Student: The target is a DUF234 domain-containing protein from Actinomycetes. Its site, mostly helical, mixes aromatic rings and small nonpolar side chains with charged groups. How does a binder cover the greasy parts without burying charges unpaired?

Target sequence: MTRGQRHEAELVAGRAERVWKANADTVASQIYGAHFEDLARQWCFEHASPDTLGGVASTVRPTELPCREHRRRHELDVVVTESVSFAADRIPAIGEAKGTEAPVDVAQLERLEHLRGLLPSGKVGALPKLLLFGRSGFSSALARLADRRPDVELVDLGRLYGGA

Starting binder, 75 residues: MSRRARRAAVREALAAVYASQERLEELFGEIDELFRRGLDSEESDERVLRLLREFAEEMERNEALREEANRLLAQ

Predicted complex (target, then binder):
Amino acid sequence: MTRGQRHEAELVAGRAERVWKANADTVASQIYGAHFEDLARQWCFEHASPDTLGGVASTVRPTELPCREHRRRHELDVVVTESVSFAADRIPAIGEAKGTEAPVDVAQLERLEHLRGLLPSGKVGALPKLLLFGRSGFSSALARLADRRPDVELVDLGRLYGGA
Amino acid sequence: MSRRARRAAVREALAAVYASQERLEELFGEIDELFRRGLDSEESDERVLRLLREFAEEMERNEALREEANRLLAQ
Repeated sequence: MTRGQRHEAELVAGRAERVWKANADTVASQIYGAHFEDLARQWCFEHASPDTLGGVASTVRPTELPCREHRRRHELDVVVTESVSFAADRIPAIGEAKGTEAPVDVAQLERLEHLRGLLPSGKVGALPKLLLFGRSGFSSALARLADRRPDVELVDLGRLYGGA
Repeated sequence: MSRRARRAAVREALAAVYASQERLEELFGEIDELFRRGLDSEESDERVLRLLREFAEEMERNEALREEANRLLAQ
């Protein structure tokens, strides 16, 4: 590398350092967040019991749901679909995966309840289960609510690792 | 495709995602360490720029692998 190329590399590296330092936490969160979402979908497909899902996982995918109230589309991390004889699909469960350092709280349950209401009515037979996946666990408020709500399932890392 | 064959295909696709994820985490950590220590030589300047290119490439590859895995899960 010539002296001119070395000086140019030093300038580019300095600019890259500033961008990296300003964004590193966000980049890390995106990397870990996307991985956690994939893990949650895999768990639904491979490991979760029919009791947990309210049915059998024929497919598991993310989706976007249009929302007139908020005038935007909401991302939904987990949509479990059960196929019955190819005649009709239903959605026994939906979920959100939070791969952050913070515990999942009641606001995330309220958001997921809102998204449940946006599901196509023709695909909702029984009330879909609400699955909350928390890498860093759940607040005590949310845990207490879930204890009283048979339609709410809380999935922490231990359950992802060895539970159903 | 049978349920067993689908499970195997999903498992293989996710193994590729996990290997890519591990590489991303290693690259992220190495880049972050170099910036934390400070760039003090032509060698460290060149190394971090190479790692940043590798990181960007692996990010693109990781996204493609995740899309394929999710496509298989959605079939």

Tutor: This minibinder lays two helices across the site, and we can compare each candidate with its parent, the best design so far. Every structure and binding outcome here is a prediction from modeled complexes, not a measurement.

Student: What does Phe28→Ile/Phe55→Met do, with one substitution in each helix?

Tutor: It is far inferior by the score. In the parent, binder Phe28 rests against target Trp20, Ala24, Val27 and Ala28, while binder Phe55 meets target Trp20, Val27 and Ile31. The candidate has no reliable placement. Losing both rings probably leaves this nonpolar patch poorly filled.

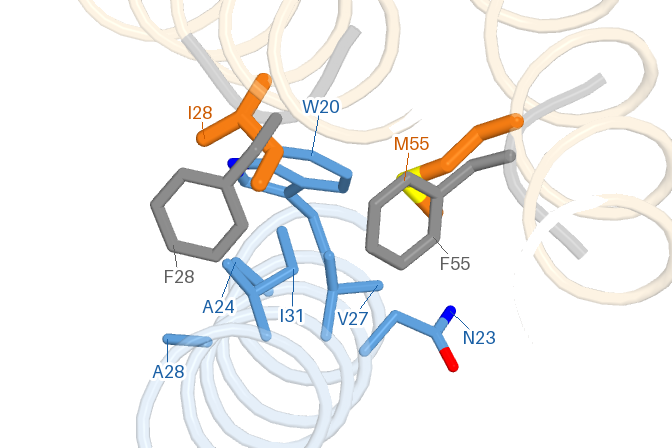
Phe28→Ile/Phe55→Met near target Trp20, Val27 and Ile31, with old side chains gray, new ones orange and target residues blue. In every panel, a dashed line is a polar contact in that particular model; a bond that most other predictions lack is treated as absent in the text.

Student: And Leu73→Phe, near the end of the second helix?

Tutor: The score rates it inferior. Binder Leu73 lies against target Phe45 and makes a backbone-to-backbone hydrogen bond with target Val60. With phenylalanine the binding position becomes uncertain, perhaps because the larger, rigid ring fits badly.

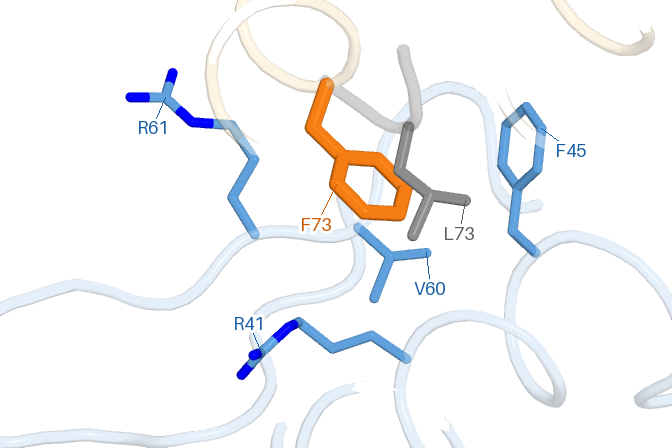
Leu73→Phe beside target Phe45 and Val60.

Student: What about Arg11→Trp/Leu49→Asp?

Tutor: Far inferior by the score, and without a dependable pose. Binder Arg11 loses its means of forming a salt bridge with target Glu46. Binder Leu49 covers target Ala9, Val12 and Ala13, which offer aspartate no charge partner. Either substitution could be responsible.

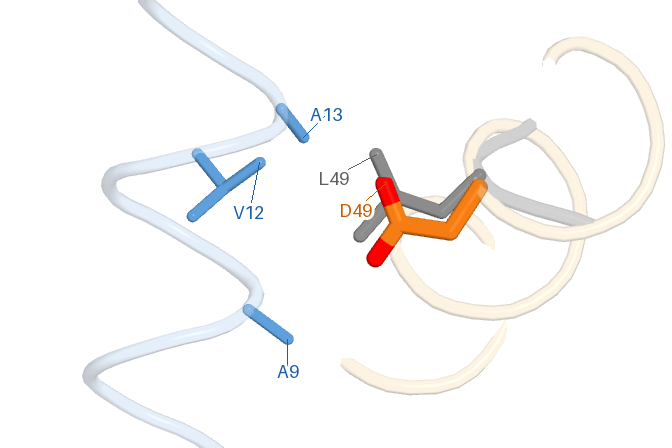
Leu49→Asp, laid onto the parent's pose, by target Ala9, Val12 and Ala13.

Student: How does Glu25→Ser/Leu73→Arg fare?

Tutor: By the score it is greatly inferior. The parent has binder Glu25 against target Tyr32 and binder Leu73 against target Phe45, but the candidate cannot be placed with confidence. Arginine may sit poorly near target Arg41 and Arg61, though serine could contribute too.

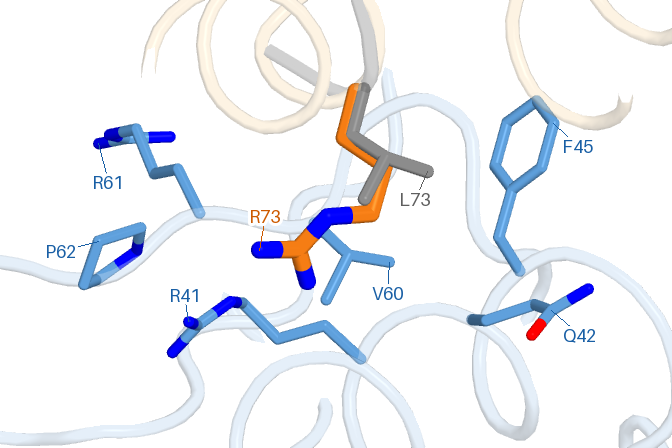
Leu73→Arg, laid onto the parent's pose, among target Arg41, Phe45, Val60 and Arg61.

Student: What follows from Val17→Ala/Asn70→Arg?

Tutor: This candidate is superior by the score and becomes the parent. Binder Val17 only grazes target Asp38, and alanine makes no lasting contact. Binder Arg70 trades asparagine's hydrogen bond to target Arg41 for a salt bridge with target Asp38, while staying near Arg41's like charge. The bridge may help, but neither substitution is isolated, and binder Arg7 loses polar contacts.

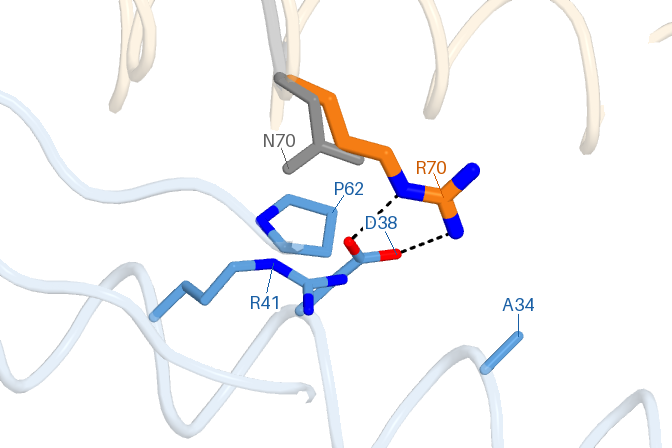
Asn70→Arg near target Asp38 and Arg41.

Student: And Leu14→Phe/Gln21→Phe in the first helix?

Tutor: The score finds it far superior, so both are carried forward. Binder Phe14 keeps leucine's contact with target Gln42 and adds target Asp38. Binder Phe21 gives up glutamine's hydrogen bond to the backbone of target Ile31, but lies against target Ile31, Tyr32 and His35. Broader coverage plausibly explains the gain, which belongs to the pair.

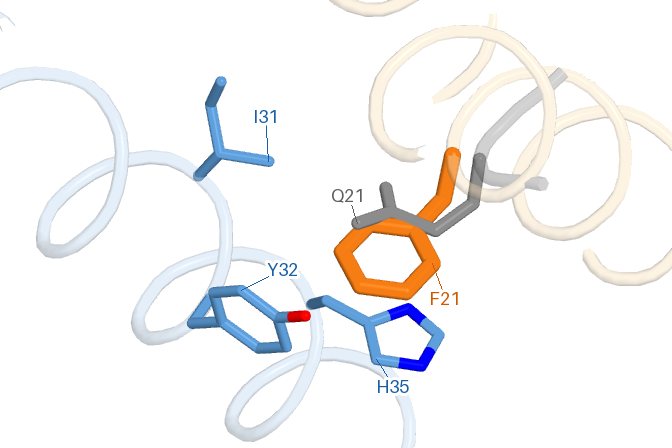
Gln21→Phe beside target Ile31, Tyr32 and His35.

Student: What happens with Phe28→His/Glu42→Pro?

Tutor: It comes out far inferior by the score. Binder His28 still meets target Trp20 and hydrogen-bonds to target Asp25, but leaves target Ala24 and Ala28. Binder Pro42 touches target Arg6 without glutamate's salt bridge. Other nonpolar contacts also disappear, and the new hydrogen bond apparently cannot compensate.

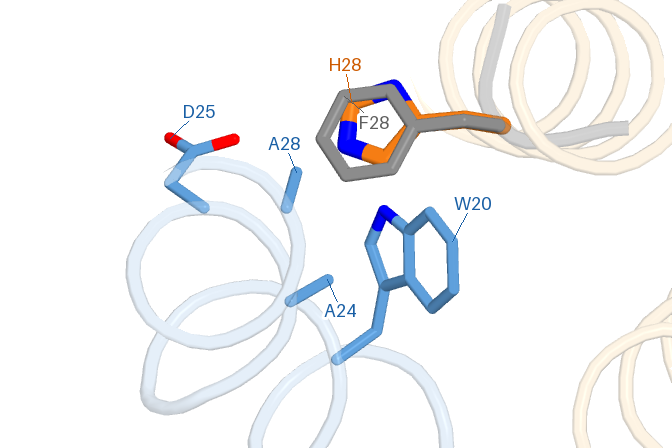
Phe28→His among target Trp20, Ala24, Asp25 and Ala28.

Student: Does Ala74→Met change anything?

Tutor: Yes, it is inferior by the score. Binder Ala74 just brushes target Thr59, Val60 and Arg61, whereas methionine settles against Arg61. The contacts do not explain the decline, and more touching need not mean a better design.

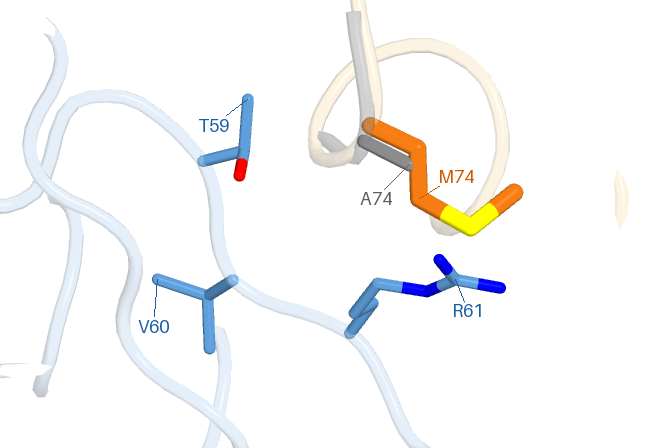
Ala74→Met by target Thr59, Val60 and Arg61.

Student: What about Leu73→Val/Gln75→Gly?

Tutor: The score marks it far inferior, and its pose is unresolved. In this parent, binder Leu73 nestles among target Arg41, Phe45 and Val60, while binder Gln75 scarcely reaches target Thr59. Valine may be too short, and glycine may loosen the helix end.

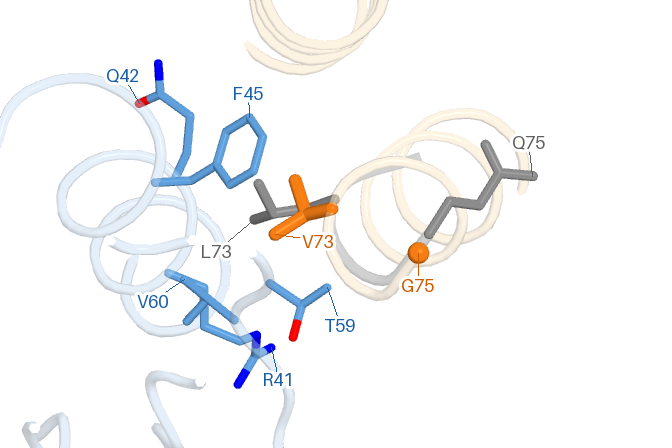
Leu73→Val/Gln75→Gly near target Arg41, Phe45, Thr59 and Val60.

Student: And Phe14→Glu/Phe21→Glu?

Tutor: Greatly inferior by the score. Binder Glu14 keeps target Gln42 but loses target Asp38, whose charge could repel it. Binder Glu21 hydrogen-bonds to target His35 but abandons target Ile31 and Tyr32. Between them, binder Tyr18 loses contacts too, suggesting that the three rings support one another.

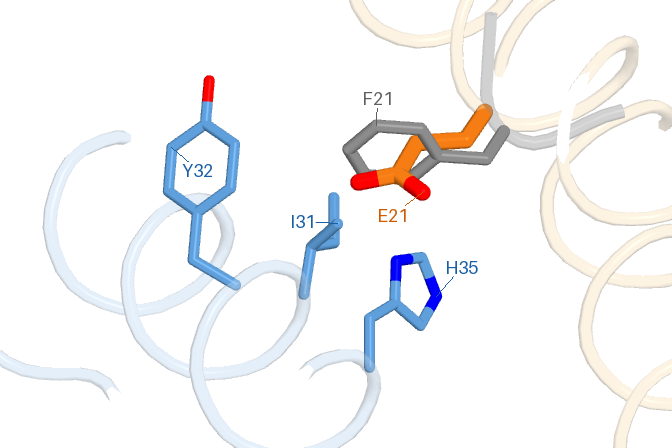
Phe21→Glu beside target Ile31, Tyr32 and His35.

Student: How does Phe28→Val/Asp32→Ser compare?

Tutor: It is far inferior to the parent by the score. Binder Ser32 preserves aspartate's hydrogen bond with target Trp20. Binder Val28 also reaches Trp20, but misses target Ala24 and Ala28, as histidine does. That points toward incomplete coverage, although position 28 never changes alone.

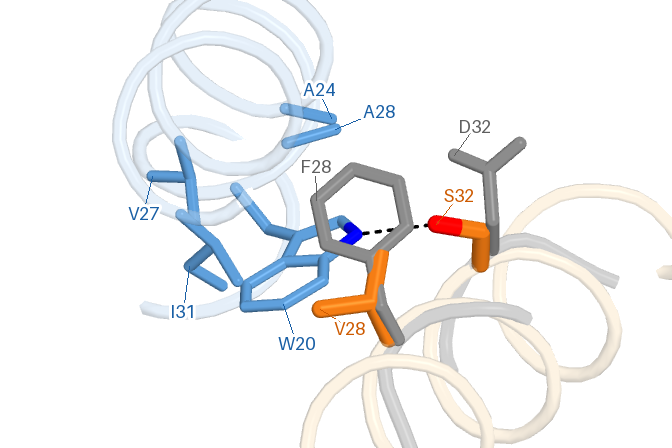
Phe28→Val/Asp32→Ser near target Trp20, Ala24 and Ala28.

Student: What of Ile31→Leu in the binder?

Tutor: It is about level by the score, so the parent stays. Both side chains lean against target Trp20. They share size and nonpolar character, and the branching seems to matter little here.

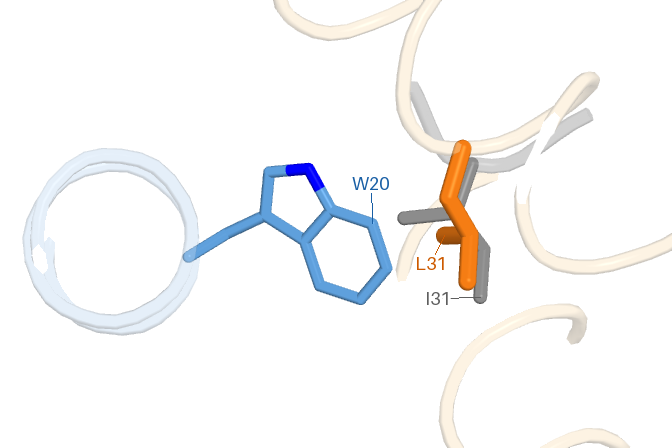
Ile31→Leu next to target Trp20.

Student: And Tyr18→Pro?

Tutor: That substitution is far inferior by the score. Binder Tyr18 spans target His35, Leu39 and Gln42 and hydrogen-bonds to Gln42, while proline holds none of them. Proline also lacks the backbone NH that a helix uses, so distortion may add to the loss.

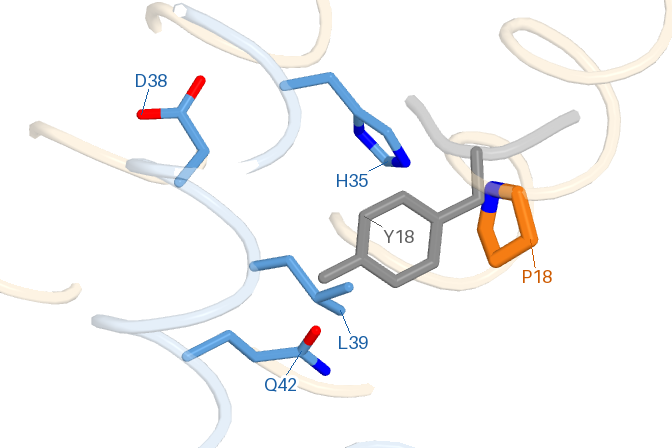
Tyr18→Pro among target His35, Asp38, Leu39 and Gln42.

Student: What does Phe14→Ser/Leu73→Phe give?

Tutor: A far inferior score, with no trustworthy pose. Serine is probably too small to replace binder Phe14 over target Asp38 and Gln42. Phenylalanine at binder position 73, by target Phe45, is already unfavorable alone in the starting design, so both may contribute.

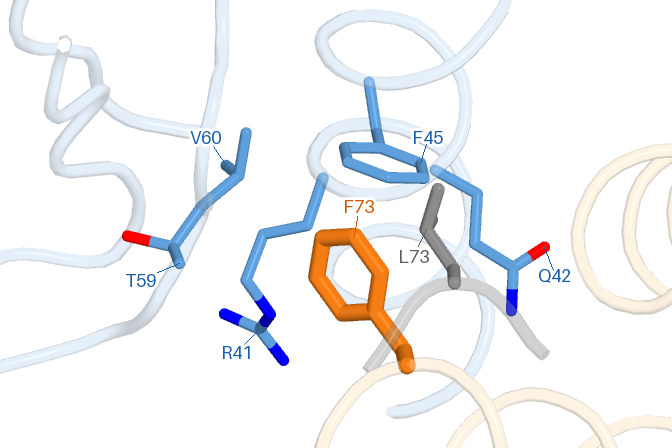
Leu73→Phe near target Arg41, Phe45 and Val60.

Student: How about Glu25→Val/Arg66→Lys?

Tutor: The score is essentially unchanged, and the parent is kept. Binder Val25 touches target Tyr32 without glutamate's hydrogen bond. Binder Arg66 bonds to the backbone of target Ala34 and pairs with target Asp38, but lysine hardly reaches either. Binder Arg70 takes up a salt bridge with Asp38, possibly compensating.

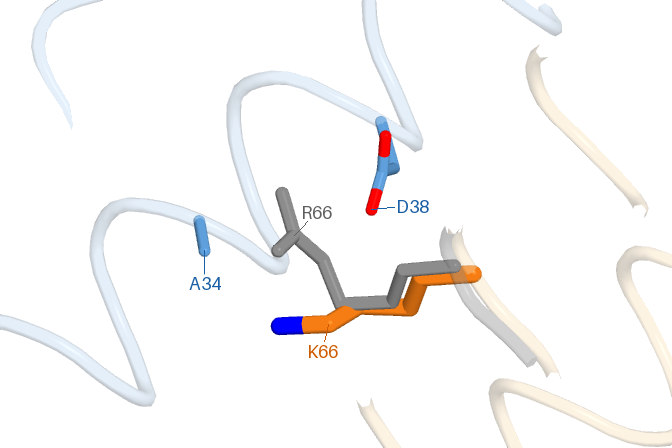
Arg66→Lys by target Ala34 and Asp38.

Student: And Arg6→Glu/Leu49→Arg in the binder?

Tutor: By the score, far inferior. Binder Arg6 lies against target Phe45 and hydrogen-bonds to the backbone of target Ser58, while binder Leu49 covers target Ala9, Val12 and Ala13. Neither replacement keeps a stable contact. Both charges tried at position 49 accompany large losses, which suggests a need for nonpolar character, though each has a companion substitution.

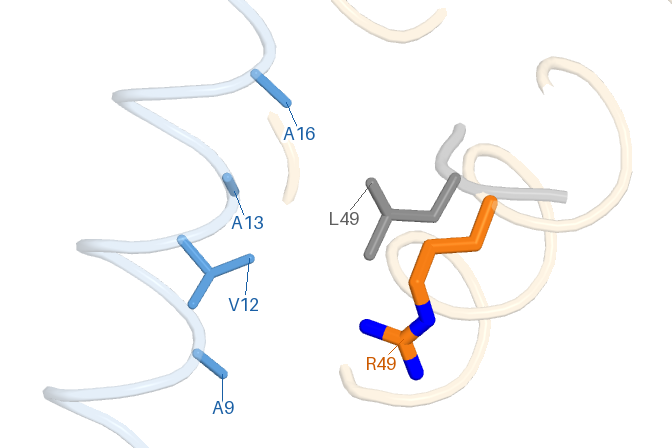
Leu49→Arg near target Ala9, Val12, Ala13 and Ala16.

Student: What does Asn62→Tyr do in the second helix?

Tutor: It is superior by the score and is carried forward. Binder Asn62 has no persistent target contact, whereas the longer tyrosine hydrogen-bonds to the backbone of target His35. That reach plausibly explains the gain, even though binder Glu25 loses its hold on target Tyr32.

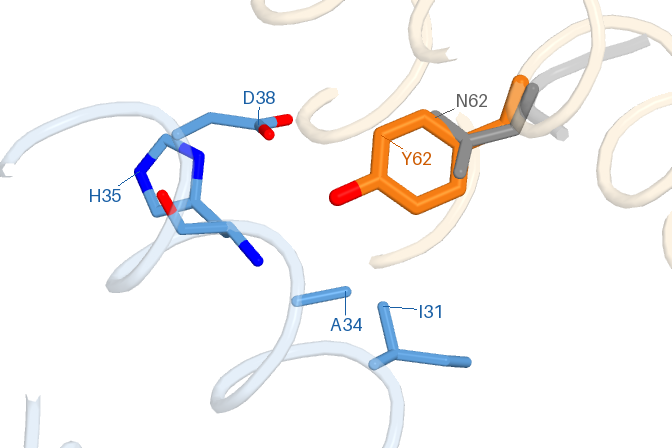
Asn62→Tyr near target Ile31, Ala34, His35 and Asp38.

Student: Which design is best overall?

Tutor: That one, carrying Leu14→Phe/Val17→Ala/Gln21→Phe/Asn62→Tyr/Asn70→Arg. It is far superior to the start by the score, and its predicted interface is confident.

Final binder: MSRRARRAAVREAFAAAYASFERLEELFGEIDELFRRGLDSEESDERVLRLLREFAEEMERYEALREEARRLLAQ

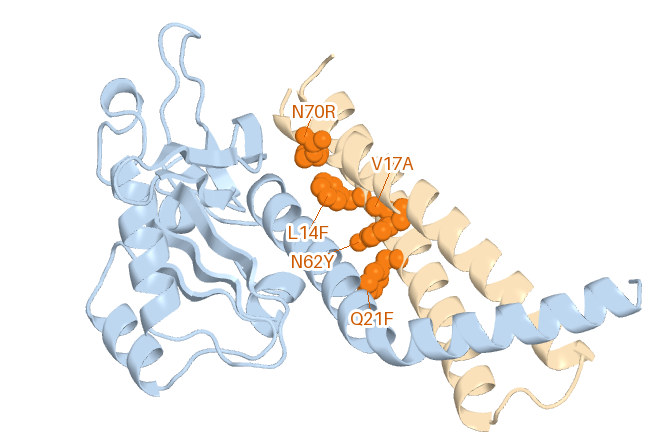
The whole final complex, with the target pale blue, the binder pale orange and side chains that differ from the start as orange spheres.

Student: So what does this target want from a binder?

Tutor: The predictions favor broad nonpolar coverage with well-placed polar contacts. Binder Phe14, Tyr18 and Phe21 spread rings along the target stretch from Ile31 to Gln42, and binder Tyr62 reaches its backbone. Around target Trp20, they favor keeping binder Phe28 and its nonpolar neighbors Phe35, Leu52 and Phe55, with isoleucine or leucine at binder position 31. Leucine suits binder position 49, over target Ala9, Val12 and Ala13, and position 73, by target Phe45.

The modeled polar contacts include binder Arg6 with the backbone of target Ser58, and binder Arg11 with target Glu46. Binder positions 25 and 66 look more tolerant, and binder Arg70 ends up against target Pro62, so its salt bridge is no fixture. The predictions argue against charges at binder positions 14, 21 and 49, smaller side chains at 28, proline at 18, and extra bulk at 73 or 74, with the caution that much of this evidence comes from paired substitutions.